Interviewer: A tryptophan on a loop, with a phenylalanine and a methionine nearby, marks this site on a winged helix DNA-binding domain-containing protein from Actinomycetes.

The target's sequence is: MDRVIGRRLRRHSLIETSDDPVGVVRAMCGVHAQVMSAAELSVGLRTNLTRQQVRDALWVDRTLVKTRGPRGTVHLLPAVDLPMWTGALAQLPHRLMLLTPQQTAEVVAAIADALRDAELTADELTEAVVERTGPWAGERVMEAFGGTPWPRWVEAMGTASNLGAMCFAPNKGRKTAYTSPQRWLPGFTPAADGAVELLHAYLRSYGPATQAHFAKWLAAPKRWVNELFERADLEEVDGGWVVRGDTQWPDEPPGGVRLLPYFDAYVVGSHPREVVFPGRAFERALSGGQAGNFPVLLVDGVVAGVWHQKRSGKRIVVTVEPFGTLSKAHLAELDEQVAWVGGFLEGRPELTIGAVAVGGHA

The starting minibinder, 85 residues long, is: SKKELKKFIKELIKLVKKALKQKNYASQVSIFNEAKDPAFKDSKDEDLYFFFKLMMYFMDDVKDAKEMKKMLKMVLKELKKRLKE

Structure prediction before any mutation:
């Protein structure tokens, strides 16, 4: 496992930073971005970018796109990977209760057309969809939920994202706005074998891995994943799978200290959980087997504590709860990582070793 | 079954209450991730599955802990109403 951990650290740019933020996001297989500040930290700690440069890659350069990715969750993805992602995600089943397949197709087409050259809030998009389809798309169904009705078309937002009809735009004030991913990668179409390409990308960064690991990571049906593995030209290593020929391992043991934010891809995608979260980490830093729900202290590629930061003006208190004794060398590296966090967040950091009483473990 | 539905609603209420106690937006989101457990996929109650999807769409417009608290209070009221039915 040491060689597997060492490979993951290198491929995730957690040993040496990379000057290629697109490659970093690709290696993570997307950056969880429901909490945008966590996504910025995940990219920042792997690159030489500031927070503003991460935002510019998304909104100015358009080399990154914000859309729904693995598990139906908002992610930053490389724009050039849109054919792969839409090709893969479109194959996942969707349970639609308020829309027939024909109505779904009409709504998705209306969304794509409305967003082609526009950035629209949900209210503006409702008007545009109703105009292109009919009043039925704007009907407030399921009134049993006490007057928080959304129009019928809203059920198709996940499907529309998976089919490449919508992504996120810059906010309009405090409101979320949507637009077309065609504005990030003009002319793209879903890749015919995008699911295999995605599996290969996952295995390059997180492998060796099993069908169960990939199924959990993508929130995909086990049968669909099993069939995918059979046709994907893979090679078995140590009870898991890698892309055929992807059998190079580092000679050096895993090393380094990192402060990973909430939802960081390294821990979310890495298995077995018992190896990545050894001993106390398994119970302290996982939530029902789910990784990423706690900011973690990573030591030599495995979880060895949790952490939290709290800002008060320029002061940033970084509280670290280690699960064991940190060596003198690891403490020096932790001081460097705390200093890095302070610089990235543009504040004066202060390390406190002590219990973390915030989040799911509070 | 109706019994399984009430048990599930009670579990959701616990998670929402736990999230309401948090002052940090990322902590609230992390607790909410527990509600995305694949067990919802196996639920036979269409109203419950649709209610979960409603919560997901709310999160697109929730930008901070204050807005999340407002959303969670509304969700909690609806879950308590459904539990009594």
């Amino acid at each position: 496992m040491d060689r597997v951990i060492g490979r993951r650290l290198r491929r995730h740019s957690l040993i040496e930073t990379s000057d290629d933020p697109v490659g970093v996001v690709r290696a993570m297989c997307g950056v969880h971005a429901q909490v945008m500040s966590a996504a910025e930290l995940s990219v920042g700690l792997r690159t030489n970018l500031t927070r503003q440069q991460v935002r510019d890659a998304l909104w100015v350069d358009r080399t990154l796109v914000k859309t729904r990715g693995p598990r139906g969750t908002v992610h930053l993805l490389p724009a050039v990977d849109l054919p792969m992602w839409t090709g893969a995600l479109a194959q996942l089943p969707h349970r639609l209760m308020l829309l027939t397949p024909q109505q779904t197709a009409e709504v998705v087409a209306a969304i794509a057309d409305a967003l082609r050259d526009a950035e629209l809030t949900a209210d503006e998009l409702t008007e545009a969809v109703v105009e292109r389809t009919g009043p039925w798309a704007g009907e407030r169904v399921m009134e049993a939920f006490g007057g928080t009705p959304w129009p019928r078309w809203v059920e198709a937002m996940g499907t529309a994202s998976n089919l490449g009809a919508m992504c996120f735009a810059p906010n309009k004030g405090r409101k979320t706005a949507y637009t077309s991913p065609q504005r990030w990668l003009p002319g793209f179409t879903p890749a015919a074998d995008g699911a295999v390409e995605l599996l290969h990308a996952y295995l390059r960064s997180y492998g060796p891995a099993t069908q169960a690991h990939f199924a959990k990571w993508l929130a995909a049906p086990k049968r669909w994943v099993n069939e995918l593995f059979e046709r994907a030209d893979l090679e078995e290593v140590d009870g898991g799978w890698v892309v055929r020929g992807d059998t190079q391992w580092p000679d050096e043991p895993p090393g380094g200290v990192r402060l990973l934010p909430y939802f960081d891809a390294y821990v979310v995608g890495s298995h077995p959980r018992e190896v990545v979260f050894p001993g106390r980490a398994f119970e302290r830093a996982l939530s029902g087997g789910q990784a990423g729900n706690f900011p973690v202290l990573l030591v030599d590629g495995v979880v060895a504590g949790v952490w939290h930061q709290k800002r008060s003006g320029k002061r940033i208190v970084v509280t670290v709860e280690p699960f064991g004794t940190l060596s003198k060398a690891h403490l020096a590296e932790l001081d460097e990582q705390v200093a890095w966090v302070g610089g990235f967040l543009e504040g004066r950091p202060e390390l406190t070793i002590g219990a973390v009483a915030v989040g799911g473990h509070a | 079954s109706k019994k399984e539905l009430k048990k599930f609603i009670k579990e959701l209420i616990k998670l929402v209450k736990k999230a309401l106690k948090q002052k940090n937006y990322a902590s609230q989101v992390s607790i909410f991730n527990e509600a995305k457990d694949p067990a919802f996929k196996d639920s036979k109650d269409e109203d419950l599955y649709f209610f979960f999807k409603l919560m997901m769409y709310f999160m697109d417009d929730v930008k901070d802990a204050k807005e999340m608290k407002k959303m969670l209070k509304m969700v909690l009221k609806e879950l308590k109403k459904r539990l009594k039915e």

How do they meet?

Designer: Every structure and binding outcome here is computed, with nothing measured experimentally. The binder's third helix lies against that tryptophan, the target's Trp150, while its second helix rests on the target's Val35, Tyr262 and Phe263.

Interviewer: What's the likely effect of mutating the binder's valine 29 to phenylalanine, glutamate 46 to alanine and phenylalanine 58 to glutamine?

Designer: No real change in predicted binding. In the second helix, Phe29 trades the target's Val35 for His32. In the third, Ala46 nearly loses the target's Met97, while Gln58 still meets Trp150. Gains and losses may cancel, and the starting sequence remains the working design.

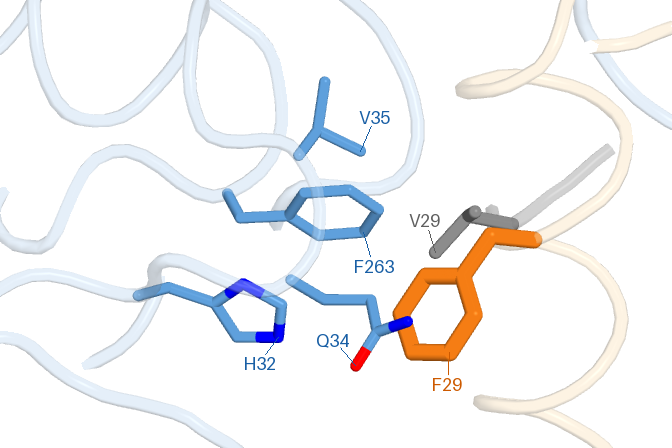
Valine 29 to phenylalanine, old side chain gray and new orange, with target His32, Gln34, Val35 and Phe263 in blue. Only one of the repeated predictions is pictured each time, with dashes for its possible hydrogen bonds; the discussion ignores those that don't recur across predictions.

Interviewer: Would lysine 18 to valine with tyrosine 57 to phenylalanine make binding worse or better?

Designer: Far worse, by prediction, with no reliable placement of the binder. Lys18, in the first helix, hydrogen-bonds to the target's Gly360 backbone, which valine's side chain cannot do. Tyr57, in the third, lies against the target's Trp150, Val154 and Met157, and loses its hydroxyl. Either mutation could be responsible.

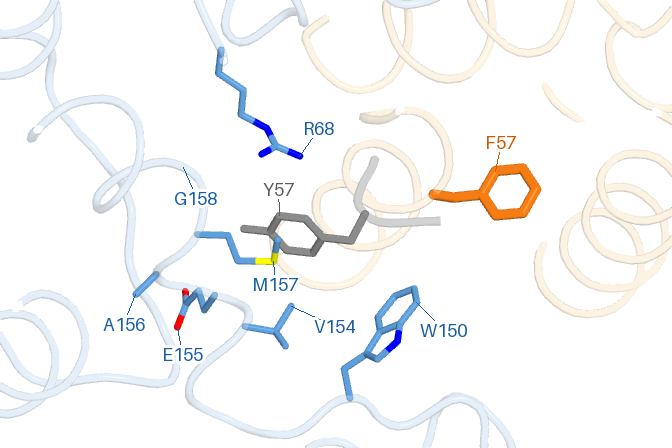
Tyrosine 57 to phenylalanine, overlaid on the working design's pose, near target Trp150, Val154 and Met157.

Interviewer: After aspartate 37 to leucine, methionine 59 to tyrosine and glutamate 67 to tyrosine, how well does it bind?

Designer: Far less well, the prediction suggests, and its position is uncertain. Asp37 only grazes the target's Gln290, but Met59 contacts the target's Gln34, and Glu67, in the fourth helix, forms a salt bridge with the target's Arg174. Losing that charge pair may hurt, as may a bulky ring at 59.

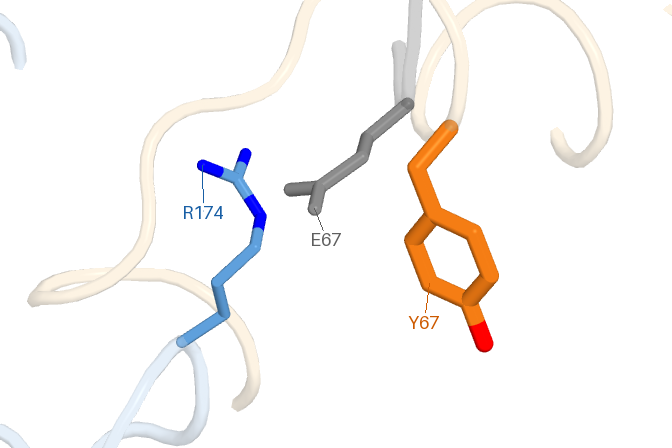
Glutamate 67 to tyrosine, overlaid on the working design's pose, beside target Arg174.

Interviewer: Do alanine 26 to methionine, valine 29 to phenylalanine and tyrosine 57 to arginine improve the fit?

Designer: No, modelled binding worsens sharply, leaving no trustworthy arrangement. Phe29 is tolerated in the earlier combination, so suspicion falls on the others. Methionine may crowd Ala26's place against the target's Val35 and Tyr262, and arginine brings charge to Tyr57's largely nonpolar patch.

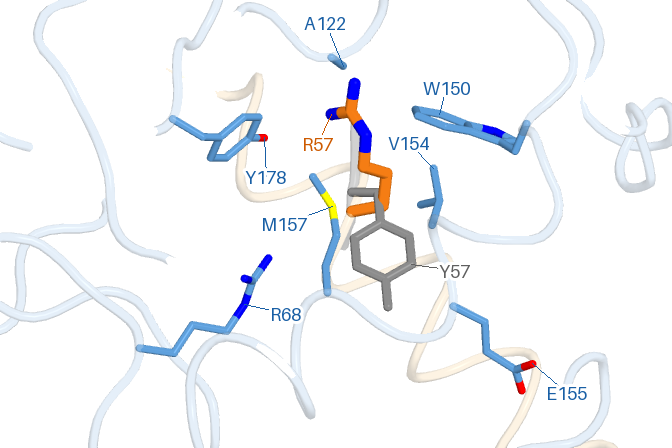
Tyrosine 57 to arginine, with target Arg68, Trp150, Val154 and Met157.

Interviewer: Would alanine 26 to glutamate with glutamate 78 to lysine leave binding unaffected?

Designer: No, predicted binding drops steeply, and no clear pose emerges. Glu26 may bury a charge against the target's Val35 and Tyr262. Lys78 reverses a fourth-helix charge beside the target's Phe145, and the effects can't be separated.

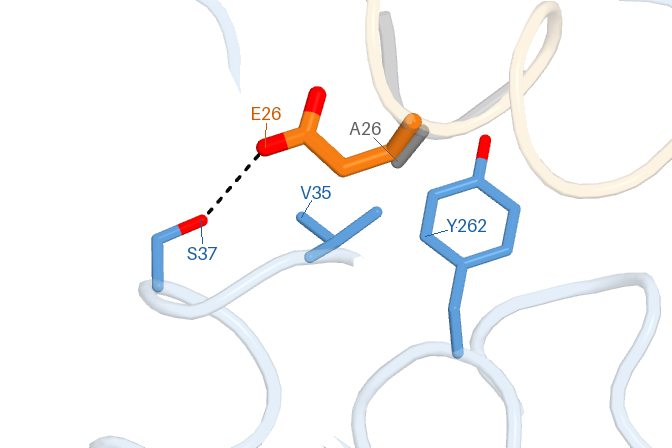
Alanine 26 to glutamate, with target Val35, Ser37 and Tyr262.

Interviewer: What should we expect from glutamate 34 to glutamine with leucine 54 to phenylalanine?

Designer: A predicted gain in binding, making this the working design. The binder's Gln34 keeps glutamate's hydrogen bond to the target's Ser287. In the third helix, Leu54 meets just Trp150, whereas Phe54 also reaches the target's Leu98, Met142, Val154 and Glu155. The larger ring plausibly fills a mostly hydrophobic hollow, though glutamine may contribute too.

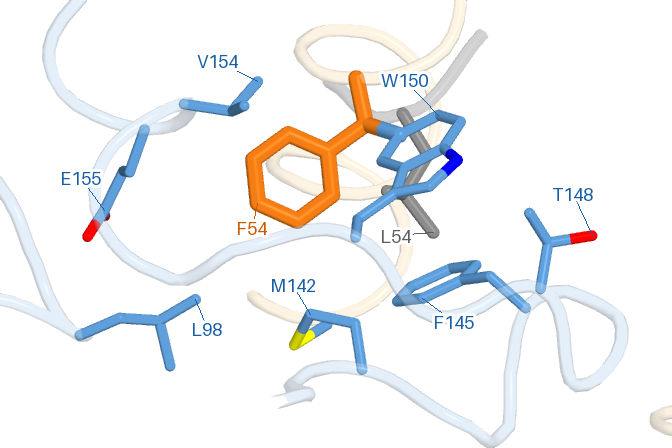
Leucine 54 to phenylalanine, among target Leu98, Met142, Trp150 and Val154.

Interviewer: Hypothetically, is binding worse or better with asparagine 24 to leucine and serine 27 to methionine?

Designer: Far worse in the prediction, which cannot place the binder reliably. Asn24, on a loop, brushes the target's Tyr262 and His308, and Ser27 hydrogen-bonds to that tyrosine. Greasy replacements remove serine's hydroxyl and may suit this polar spot poorly.

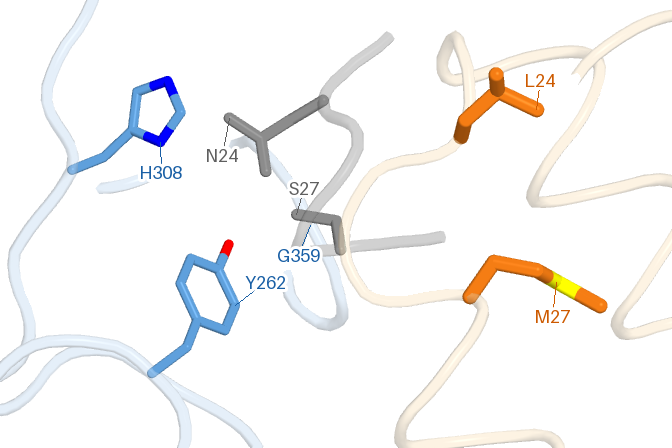
Asparagine 24 to leucine and serine 27 to methionine, overlaid on the working design's pose, near target Tyr262 and His308.

Interviewer: How well does it bind after alanine 26 to leucine and serine 30 to arginine?

Designer: Much less well, as modelled. Leu26 keeps the target's Val35 but loses Tyr262. Arg30 still bonds to the target's Asn293 backbone, but gives up serine's other bond to that residue and its contact with Phe263. The binder's Ser27 also loses its hydrogen bond. This helix face seems to sit too close for long side chains.

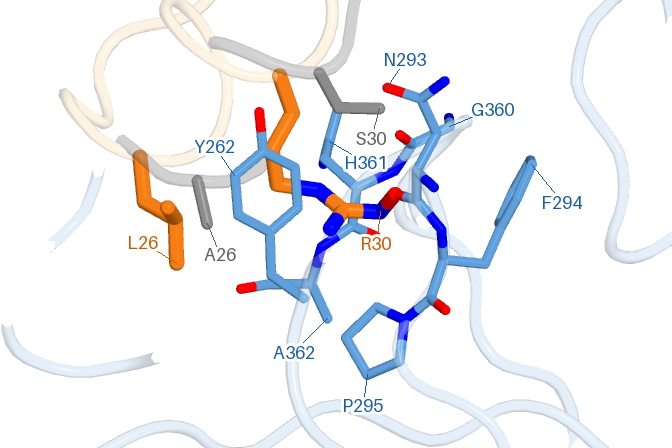
Serine 30 to arginine and alanine 26 to leucine, with target Tyr262, Asn293 and Pro295.

Interviewer: Do asparagine 24 to glutamate, phenylalanine 50 to leucine and lysine 63 to arginine improve complementarity?

Designer: Yes, predicted binding improves, and all three enter the working design. Glu24 gains a hydrogen bond to the target's His308. Phe50 at this stage contacts only the target's Met97, while Leu50 adds Leu98 and Met142, perhaps fitting better beside the binder's Phe54. On a loop, Arg63 exchanges lysine's bond to the target's Thr176 for one to the Arg174 backbone. No mutation can claim the gain alone.

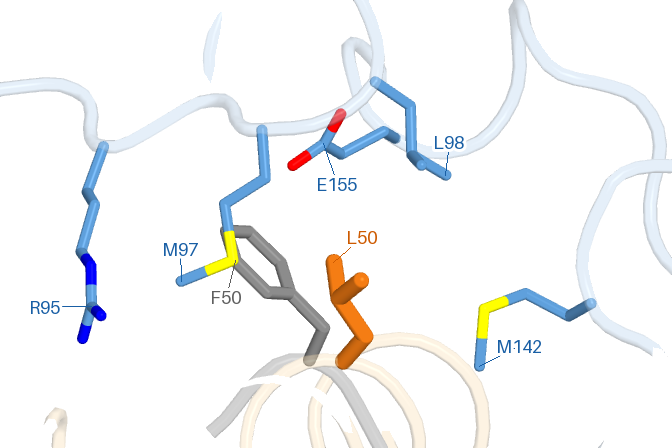
Phenylalanine 50 to leucine, with target Met97, Leu98 and Met142.

Interviewer: Is it true that isoleucine 31 to serine, phenylalanine 58 to serine and glutamate 78 to methionine leave binding unaffected?

Designer: No, computed binding falls sharply, and the binder shifts. Ser31 bonds to the target's Ala362 backbone, replacing isoleucine's packing against Gly359. Ser58 scarcely reaches the target's Trp150, although Met78 settles against its Ala144 and Phe145. Removing large hydrophobic side chains probably costs more than the new contacts repay.

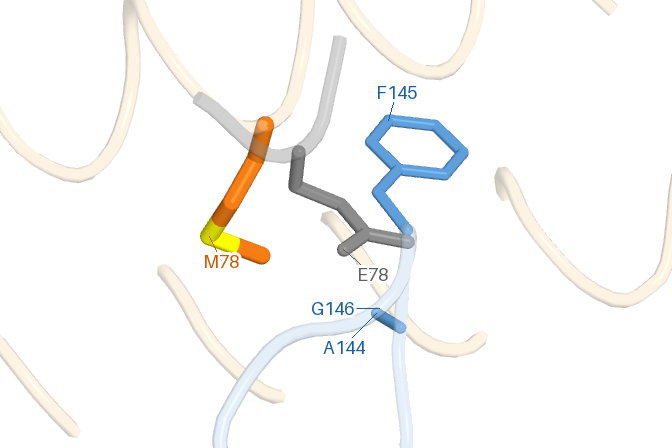
Glutamate 78 to methionine, with target Ala144, Phe145 and Gly146.

Interviewer: What's the likely effect of valine 29 to isoleucine, aspartate 47 to lysine and methionine 56 to histidine?

Designer: An expected gain in binding, so this becomes the working design. Ile29 keeps the target's Val35 and Phe263 and adds its Gln34. Where Met56 only skims the target's Gly72, His56 hydrogen-bonds to that backbone and rests against Thr73. Lys47 has no lasting target contact. Slightly fuller packing and a new polar bond may share the credit.

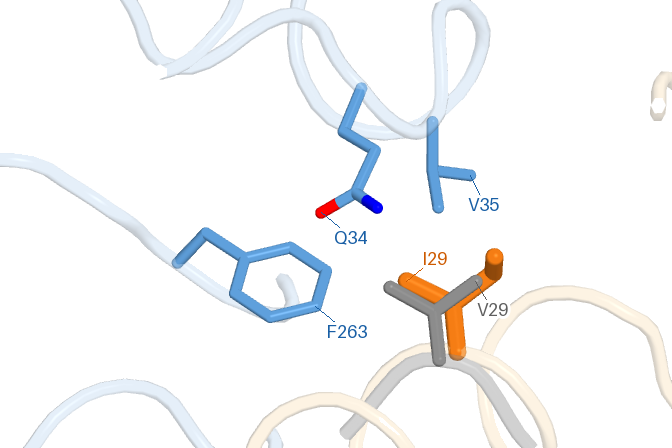
Valine 29 to isoleucine, with target Gln34, Val35 and Phe263.

Interviewer: Would lysine 36 to tyrosine, lysine 44 to threonine and tyrosine 49 to phenylalanine make binding worse or better?

Designer: Worse, by prediction. Positions 36 and 44 hardly engage the target before or after. Phe49 keeps the target's Met97 but loses tyrosine's packing and backbone hydrogen bond with Arg95. The missing hydroxyl is a plausible cause, though it isn't isolated.

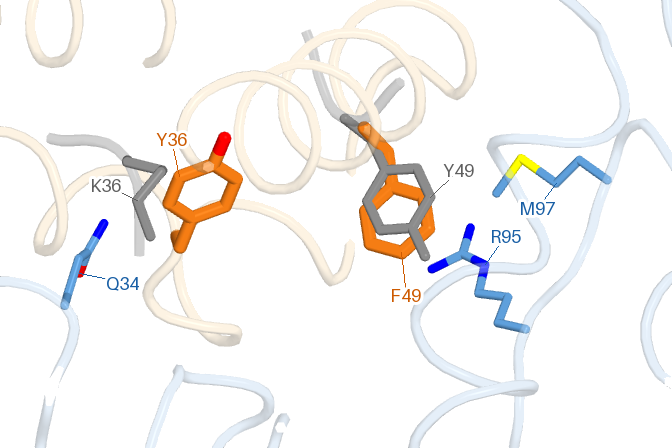
Tyrosine 49 to phenylalanine and lysine 36 to tyrosine, with target Gln34, Arg95 and Met97.

Interviewer: After alanine 26 to serine, tyrosine 49 to lysine and phenylalanine 54 to histidine, how well does it bind?

Designer: It's predicted to bind less well. Ser26 loses the target's Val35, and Lys49 loses its Arg95. His54 hydrogen-bonds to the target's Trp150 but leaves Leu98, Met142 and Val154, suggesting that a polar ring fills this hollow poorly.

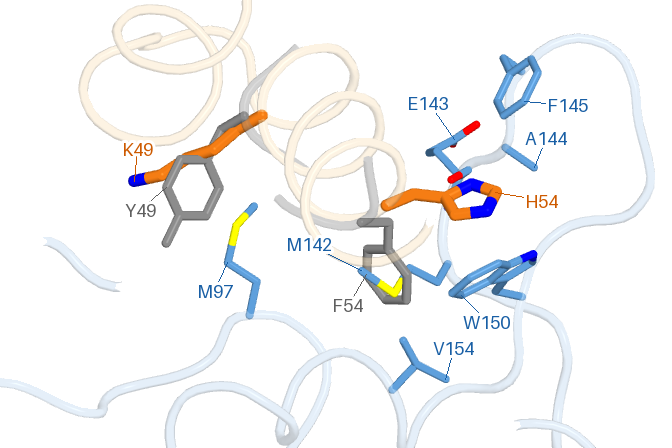
Phenylalanine 54 to histidine and tyrosine 49 to lysine, with target Met97, Met142 and Trp150.

Interviewer: Do glutamine 22 to arginine, phenylalanine 54 to histidine and methionine 55 to phenylalanine improve the fit?

Designer: No, modelled binding is far worse, with no dependable structure to explain why. In the working design, Gln22 bonds from a loop to the target's Gly359 backbone, and Met55 lies against its Phe145 and Trp150. Disturbing either could compound the loss of Phe54.

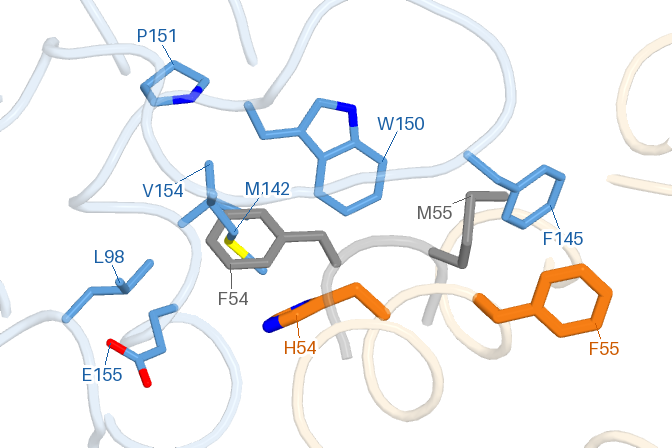
Phenylalanine 54 to histidine and methionine 55 to phenylalanine, with target Phe145, Trp150 and Val154.

Interviewer: Which design comes out best overall?

Designer: The working design carrying Glu24, Ile29, Gln34, Lys47, Leu50, Phe54, His56 and Arg63. It is predicted to bind far better than the start, with a confidently modelled interface.

Its sequence is: SKKELKKFIKELIKLVKKALKQKEYASQISIFNQAKDPAFKDSKDEKLYLFFKFMHYFMDDVRDAKEMKKMLKMVLKELKKRLKE

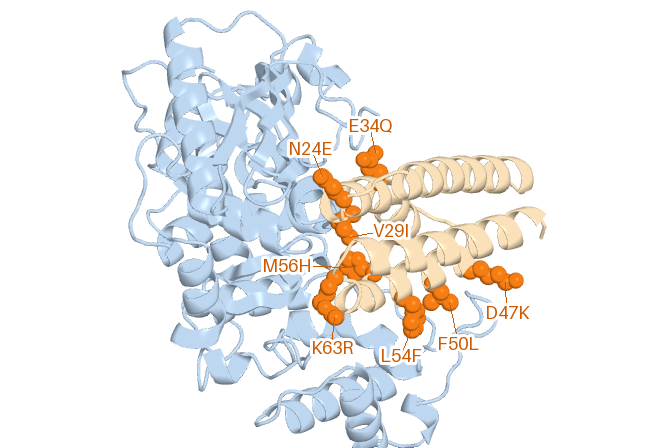
The final complex, target pale blue and binder pale orange, with side chains that differ from the start as orange spheres.

Interviewer: So what does this target want from a binder?

Designer: The predictions favor hydrophobic coverage around the target's Trp150 and Met142, supplied by the binder's Leu50, Phe54, Met55, Tyr57 and Phe58. Against the target's Tyr262 they favor small side chains, Ala26, Ser27 and Ser30, with Ile29 packing alongside. Polar partners surround these patches: binder Glu24 with target His308, Tyr49 and His56 with the target's backbone, and Asp60 and Glu67 with the target's Arg68 and Arg174.

They disfavor bulk or charge at binder positions 26 and 30, histidine at 54, and replacing the tyrosine at 49 or 57. Because the mutations come in groups, each preference remains an inference.